The target is a DUF1292 domain-containing protein from the Terrabacteria group.

Target sequence: MKKEYDVVVLEDGLEYAVIDEITKNGNTYVYLVNVQDEEDFCIRKVVENDTEKFLVGLSSNEEFDEALLYFVNKNNYNLA

Starting antibody Fv, numbered sequentially along each chain: VH: EVQLVESGGGLVQPGGSLRLSCAASGFKSKFYYIHWVRQAPGKGLEWVAEFLPYLDIPYYADSVKGRFTISADTSKNTAYLQMNSLRAEDTAVYYCARQLLPGRILGLYIRLDYWGQGTLVTVSS VL: DIQMTQSPSSLSASVGDRVTITCRASQSIDDYLAWYQQKPGKAPKLLIYSADYLESGVPSRFSGSRSGTDFTLTISSLQPEDFATYYCQQNYGLPWTFGQGTKVEIK

Here is the predicted structure of the unmutated complex.
Amino acid sequence: MKKEYDVVVLEDGLEYAVIDEITKNGNTYVYLVNVQDEEDFCIRKVVENDTEKFLVGLSSNEEFDEALLYFVNKNNYNLA
Amino acid sequence: EVQLVESGGGLVQPGGSLRLSCAASGFKSKFYYIHWVRQAPGKGLEWVAEFLPYLDIPYYADSVKGRFTISADTSKNTAYLQMNSLRAEDTAVYYCARQLLPGRILGLYIRLDYWGQGTLVTVSS
Amino acid sequence: DIQMTQSPSSLSASVGDRVTITCRASQSIDDYLAWYQQKPGKAPKLLIYSADYLESGVPSRFSGSRSGTDFTLTISSLQPEDFATYYCQQNYGLPWTFGQGTKVEIK
């Protein structure tokens, strides 16, 4: 019925639930929502080195708009 | 305090046009879906349209598609419903309501948590 | 389109009664169902989302449940302010559709 979400702590010291993940054009994005404030969302990019995975901010408003569109489109057809 | 206030309703002849406004306050509407839901006198609720201002993504009920256009001005925190080619069956109270974008991404949070008080549209000769 | 069949269309009850309202979907909609309360001349107010999640600020006497495509809104002990019309709403697929409503009247 309801999912349990992984929680990460971002650079602001706040906890965010990992709501969704999508890979497009070689980039992996995660959609994050503050566990204490559902209006506070962000999108991060997953970056890996040899031993670690970490989240980085997006490089531009254009990348944010593209990533947001990926998440909206992915979930839009689930409603139809 | 979160508020939505509709305006622009009135009496109009069949074939006429009206533009409804949905003024939002107490939140930044660009990352909320704005929905229009209508209720004919003495009848139930009917979903009309939704719009995500940030990405300019609209969807319409078949009964209004091609006649109604939803839009927004995020600098004014206001959504609009342009209604053209109005018919008698469009007579209703029109409500705007909000849905948080993260709720759209997850089915768990899909809901219309705040509604305006409505504006009456009467289409009559 | 997904049809939502709501029953009963009206009921009379006394303060303190347990009230049950049923809504059936014409196809599977998972938990994508909300319940709204509407008083005369007022906008609908959200009570329950995702079938059984209570909206913040809504009294705990309200609850929702699901069995397959059958959904239930329960008011455990009816209060004077609960006399209203109640609507279920599916948000599984577009167009979003509402049940026809259940009017709860004072006995």

All structures and effects on binding here are computed, and none has been tested by experiment.

## Trial 1: light G93

Q: What does light G93→N do in CDR-L3?

A: It is predicted to be beneficial. Glycine only grazes target L79, whereas asparagine hydrogen-bonds to the backbone of target N78, plausibly securing that loop. Light Y53 also gains contacts with target M1 and K2. This becomes the best design so far.

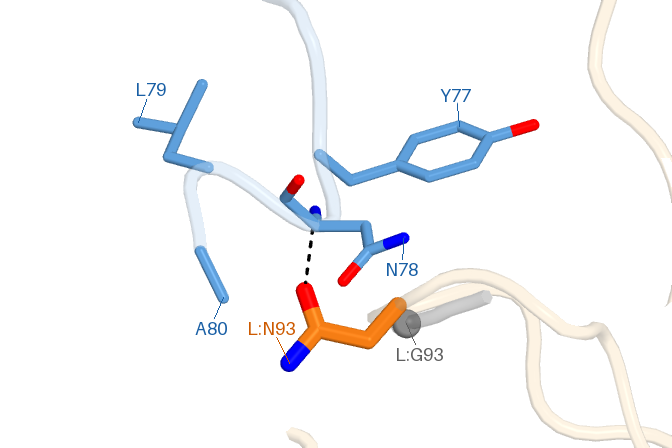
Light G93→N beside target N78 and L79, with the old residue gray, the new one orange and the target's residues blue. Here and below, any dashes link polar atoms that lie close in one sampled model; a bond that most other predictions lack is treated as absent in the text.

## Trial 2: heavy I57

Q: How does heavy I57→V, one carbon shorter, fare in CDR-H2?

A: It scores below the best design so far. Isoleucine just reaches L69 and V72 on the target's helix, while valine makes no lasting contact. Even marginal hydrophobic cover may be useful, and isoleucine stays.

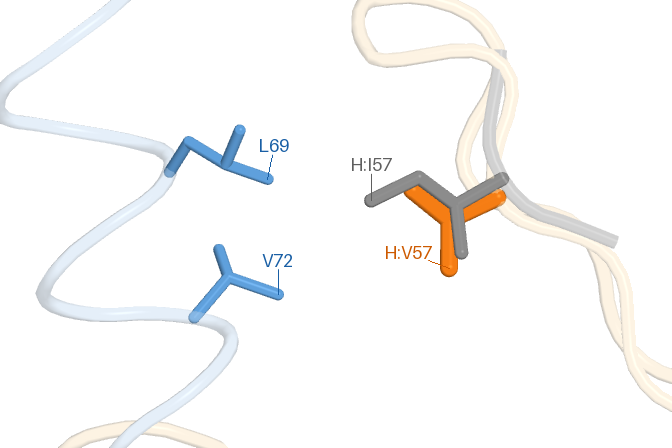
Heavy I57→V near target L69 and V72.

## Trial 3: heavy G103

Q: What follows when heavy G103→L adds a side chain to CDR-H3?

A: It is computed to be unfavorable and is set aside. Glycine has no regular contact with the target, and the leucine variant cannot be placed reliably, so contacts cannot explain the result.

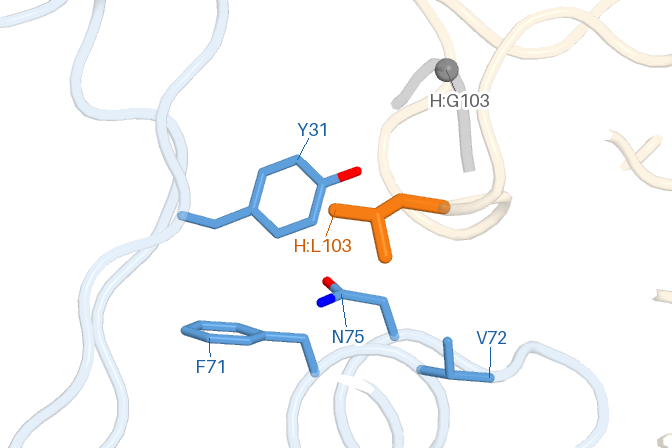
Heavy G103→L laid onto the earlier pose, near target Y31, F71, V72 and N75.

## Trial 4: heavy G103 and Y109, light L94

Q: What if heavy G103→L comes with heavy Y109→H and light L94→I?

A: The combination is superior by the score. Heavy L103 now nestles against target Y31, F71, V72 and N75, a largely hydrophobic patch suited to leucine. Light I94 keeps leucine's packing on target Y77 and adds L79. Heavy H109 brushes target M1 and K2, where tyrosine brushed K2. This trial alone cannot divide the credit, and all three substitutions carry forward.

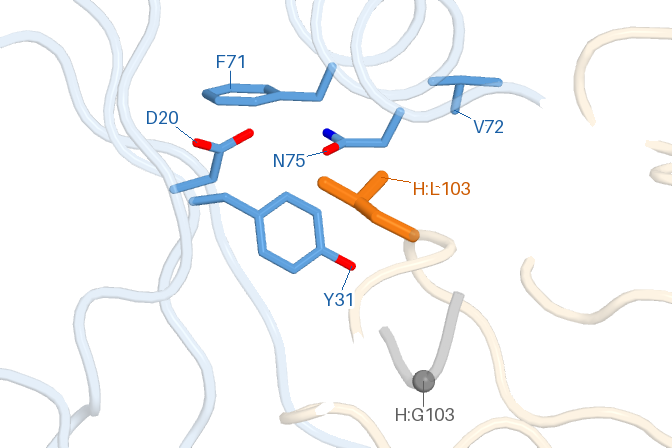
Heavy G103→L near target Y31, F71, V72 and N75, with the old binder laid onto the new pose.

## Trial 5: heavy Y59

Q: What comes of trading a ring for a branched side chain with heavy Y59→L?

A: It is expected to hurt greatly. Tyrosine in CDR-H2 hydrogen-bonds to target N76 and lies against Y77 and L79. Leucine retains only the Y77 contact, presumably because it lacks both the reach and the hydroxyl. Tyrosine is kept.

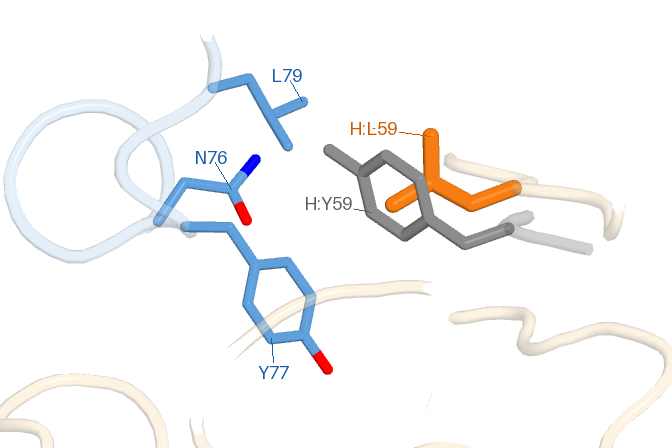
Heavy Y59→L with target N76, Y77 and L79.

## Trial 6: heavy I57 and H109, light I94

Q: How do heavy I57→V, heavy H109→Y and light I94→L fare together?

A: They score far below the best design so far and are dropped. Heavy V57 loses a faint contact with target V72, and heavy Y109 skims target I19, V33 and E38 instead of M1 and K2. Light L94 holds target Y77 but releases L79. Looser packing on that loop may contribute, though no substitution is isolated.

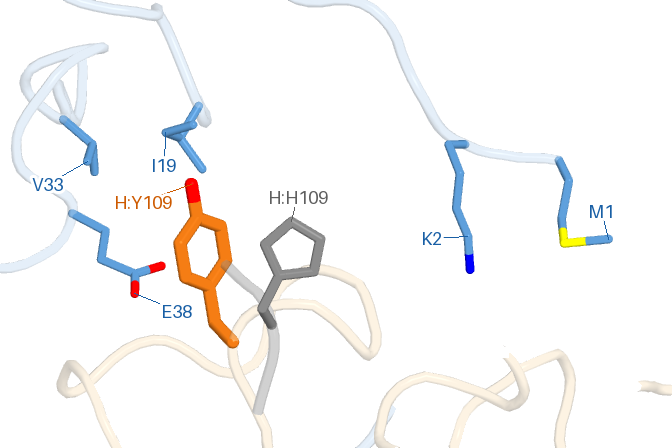
Heavy H109→Y among target M1, K2, I19, V33 and E38.

## Trial 7: heavy L106

Q: What does shortening a CDR-H3 side chain with heavy L106→V do?

A: The variant is inferior by the score. Leucine rests against target K2, while valine instead makes a backbone hydrogen bond to target Y5. The bond apparently does not repay the lost packing, so leucine remains.

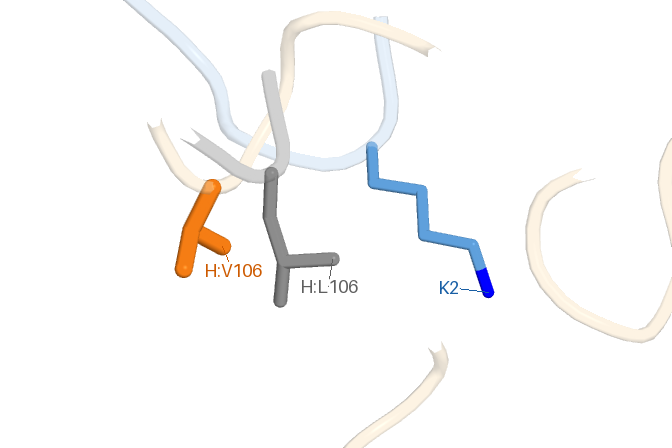
Heavy L106→V beside target K2.

## Trial 8: light I94

Q: What happens with light I94→L alone, which only moves a branch point?

A: It is predicted to be strongly deleterious. Isoleucine packs against target Y77 and L79, but leucine merely grazes Y77 and N78. The binder shifts, and heavy E50 and Y59 lose contacts with the same loop. Side-chain shape therefore seems to matter beyond hydrophobicity, and isoleucine stays.

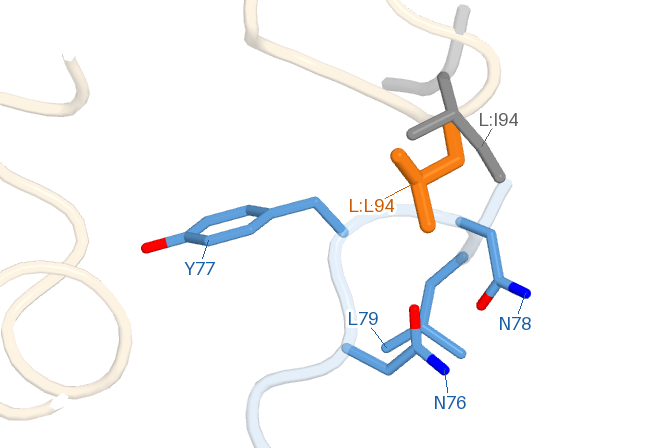
Light I94→L with target N76, Y77, N78 and L79.

## Trial 9: heavy F31

Q: How does the larger ring of heavy F31→W fare in CDR-H1?

A: It is computed to be unfavorable. Both rings lie against target F41 and F64, so the added bulk finds no new partner in this aromatic patch. The contacts give no clear cause, although light Y53 loses a hydrogen bond to target M1. Phenylalanine is retained.

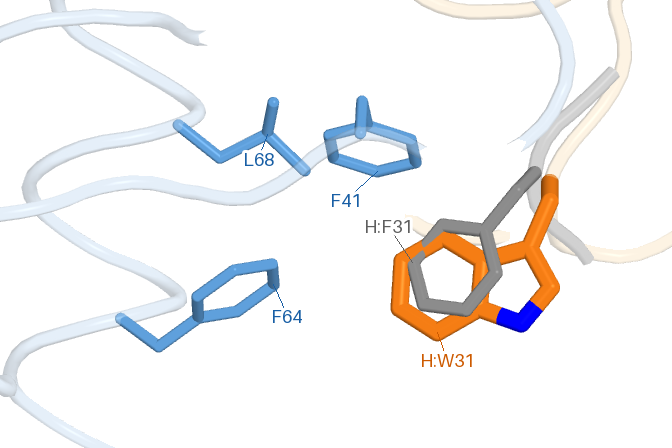
Heavy F31→W near target F41, F64 and L68.

## Trial 10: heavy Y59

Q: What about introducing a short acid with heavy Y59→D?

A: It is far inferior by the score and is discarded. Aspartate keeps none of tyrosine's contacts with target N76, Y77 and L79, and light I94 loses target L79 too. Together with the leucine result, this suggests that the site needs length and packing surface along with a polar tip.

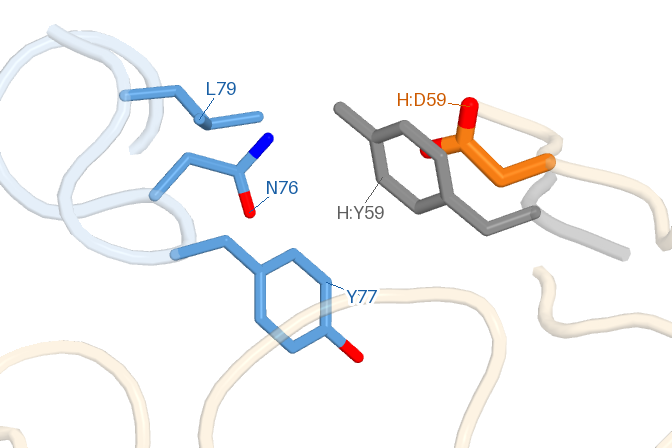
Heavy Y59→D beside target N76, Y77 and L79.

## Trial 11: heavy R104

Q: What does reversing a CDR-H3 charge with heavy R104→E do?

A: It is expected to hurt severely. Arginine hydrogen-bonds to target N76 and Y77 and leans on Y77. The glutamate variant has no dependable placement, so any explanation is tentative, but its shorter side chain cannot donate hydrogen bonds and may be repelled by this acidic target. Arginine stays.

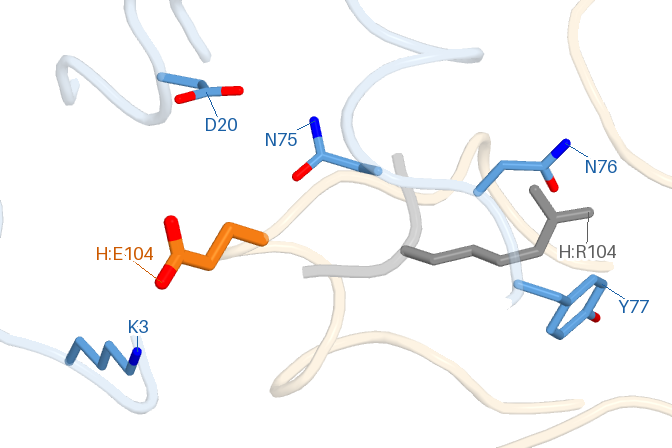
Heavy R104→E laid onto the earlier pose, near target D20, N76 and Y77.

## Trial 12: light Y53

Q: How does light Y53→E fare beside the target's N-terminus?

A: It scores below the best design so far. Tyrosine packs against target M1 and K2 and hydrogen-bonds to the backbone of each, while glutamate keeps only the bond to M1. No salt bridge to the lysine appears, and the ring's packing is probably missed. Tyrosine remains.

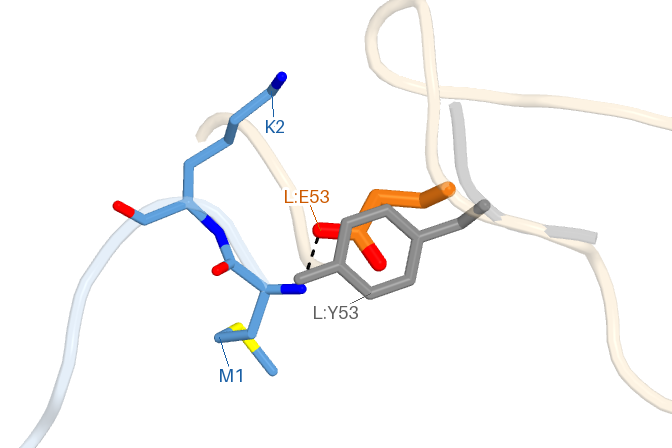
Light Y53→E with target M1 and K2.

## Trial 13: heavy L100

Q: What follows when heavy L100→A trims a CDR-H3 side chain to a methyl group?

A: It is computed to be favorable. Leucine presses on target E39, whereas alanine has no persistent contact. Nearby, heavy Y32 gains a hydrogen bond to target E39, heavy L101 meets target E38, and the backbone of heavy P102 bonds to target Y31. Removing nonpolar bulk beside an acid may let these neighbors settle, outweighing losses that include the salt bridge from heavy R111 to target E38. This becomes the best design so far.

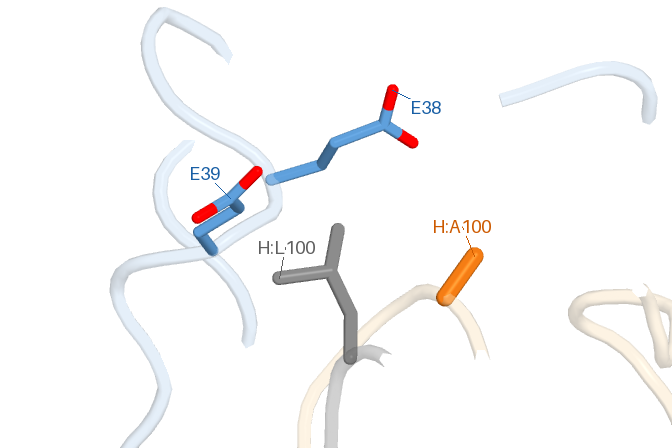
Heavy L100→A beside target E38 and E39.

## Trial 14: heavy H109

Q: What does restoring the starting residue with heavy H109→Y do on its own?

A: It is predicted to be highly deleterious. Histidine packs against target K2, and tyrosine adds packing on M1 and a bond to the K2 backbone. Those gains do not explain the outcome. However, heavy P102 and L106 lose backbone hydrogen bonds to target Y31 and N75, respectively, suggesting that the larger ring unsettles CDR-H3. Histidine is kept.

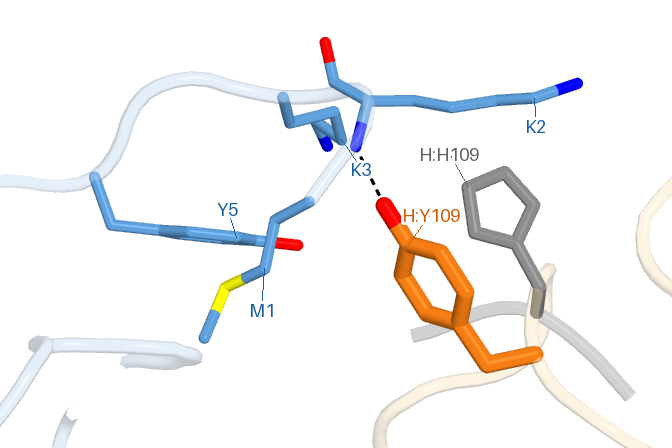
Heavy H109→Y near target M1, K2 and Y5.

## Trial 15: heavy I57, light Y92 and I94

Q: What comes of combining heavy I57→V, light Y92→G and light I94→L?

A: The set is far inferior by the score and is not kept. Beforehand, heavy I57 grazes target V72, light Y92 skims target Y77 and N78, and light I94 packs against target Y77 and L79. The variant's position is too uncertain to show which contacts survive.

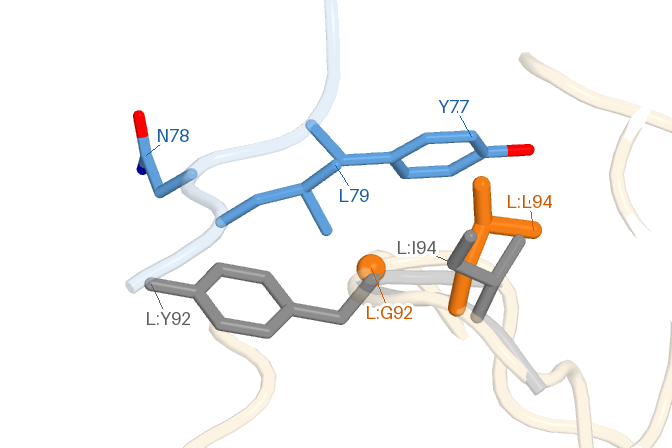
Light I94→L and Y92→G laid onto the earlier pose, beside target Y77, N78 and L79.

## Trial 16: heavy L106, light Y92 and I94

Q: How do light Y92→G and light I94→L fare with heavy L106→V?

A: They are computed to be very unfavorable and are dropped. Heavy V106 loses leucine's packing and backbone bond to target N75. Light G92, like tyrosine, makes only glancing contacts, and light L94 gives up target L79 and scarcely reaches Y77. Heavy E50 and R104 also lose hydrogen bonds to target Y77, so disruption around that ring is a plausible shared cause.

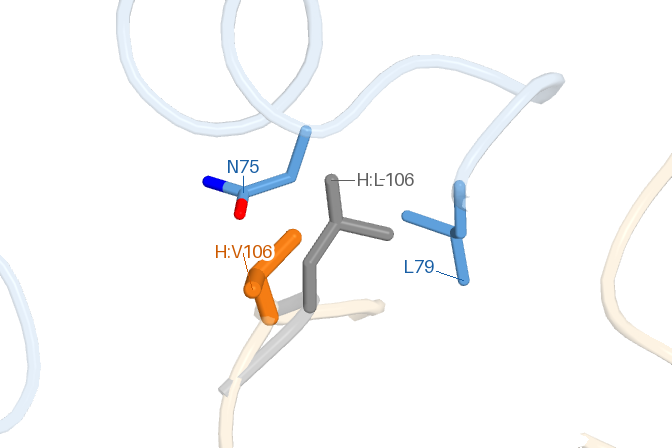
Heavy L106→V with target N75 and L79.

## Trial 17: light I94

Q: With heavy A100 now present, what does light I94→L do alone?

A: It scores far below the best design so far. Leucine retains target Y77 but again loses L79, and a new contact from light N93 to target L79 apparently cannot compensate. Isoleucine is preferred in both backgrounds and stays.

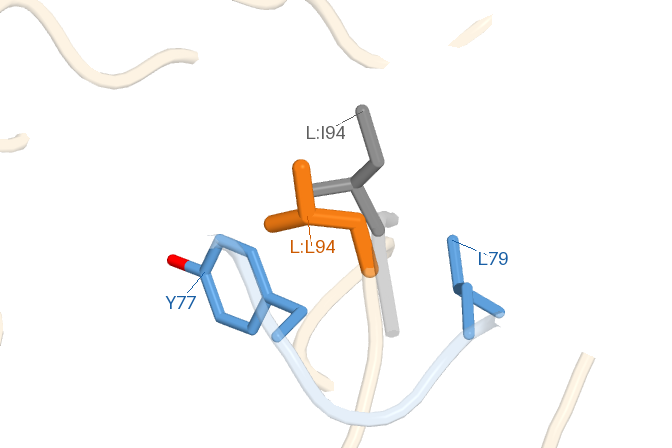
Light I94→L beside target Y77 and L79.

## What the target wants

The best design overall comes from trial 13 and scores far above the start. It carries heavy L100→A, G103→L and Y109→H with light G93→N and L94→I, and its interface is predicted with confidence.

Final design: VH: EVQLVESGGGLVQPGGSLRLSCAASGFKSKFYYIHWVRQAPGKGLEWVAEFLPYLDIPYYADSVKGRFTISADTSKNTAYLQMNSLRAEDTAVYYCARQALPLRILGLHIRLDYWGQGTLVTVSS VL: DIQMTQSPSSLSASVGDRVTITCRASQSIDDYLAWYQQKPGKAPKLLIYSADYLESGVPSRFSGSRSGTDFTLTISSLQPEDFATYYCQQNYNIPWTFGQGTKVEIK

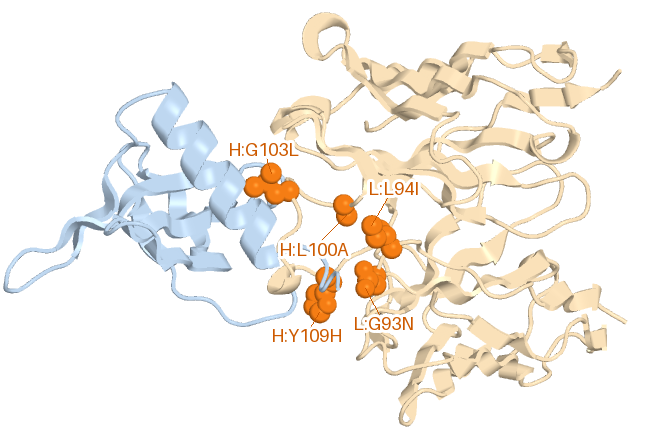
The final complex, with the target pale blue, the binder pale orange and side chains that differ from the start as orange spheres.

The predictions favor a close fit around the target loop from N76 to L79. That means a beta-branched isoleucine at light 94, a hydrogen-bonding asparagine at light 93, tyrosine's ring and hydroxyl at heavy 59, and arginine's long, donor-bearing side chain at heavy 104. Heavy E50 and light W96 add modeled hydrogen bonds to target Y77.

On the target's helix and adjoining strands, the models favor hydrophobic cover from heavy F31, Y54, L55 and L103, with heavy I57 at the edge. Heavy L103 is supported only in combination, since alone it scores below glycine. CDR-H3 appears to sit best with a small alanine at heavy 100, leucine at heavy 106 and histidine at heavy 109, while heavy Y32 and R98 supply polar partners for target E39. Light Y53 provides a ring against target K2.

The predictions weigh most against leucine at light 94, leucine or aspartate at heavy 59, an acid at heavy 104 and tyrosine at heavy 109. They also disfavor tryptophan at heavy 31, valine at heavy 57 or 106, and glutamate at light 53.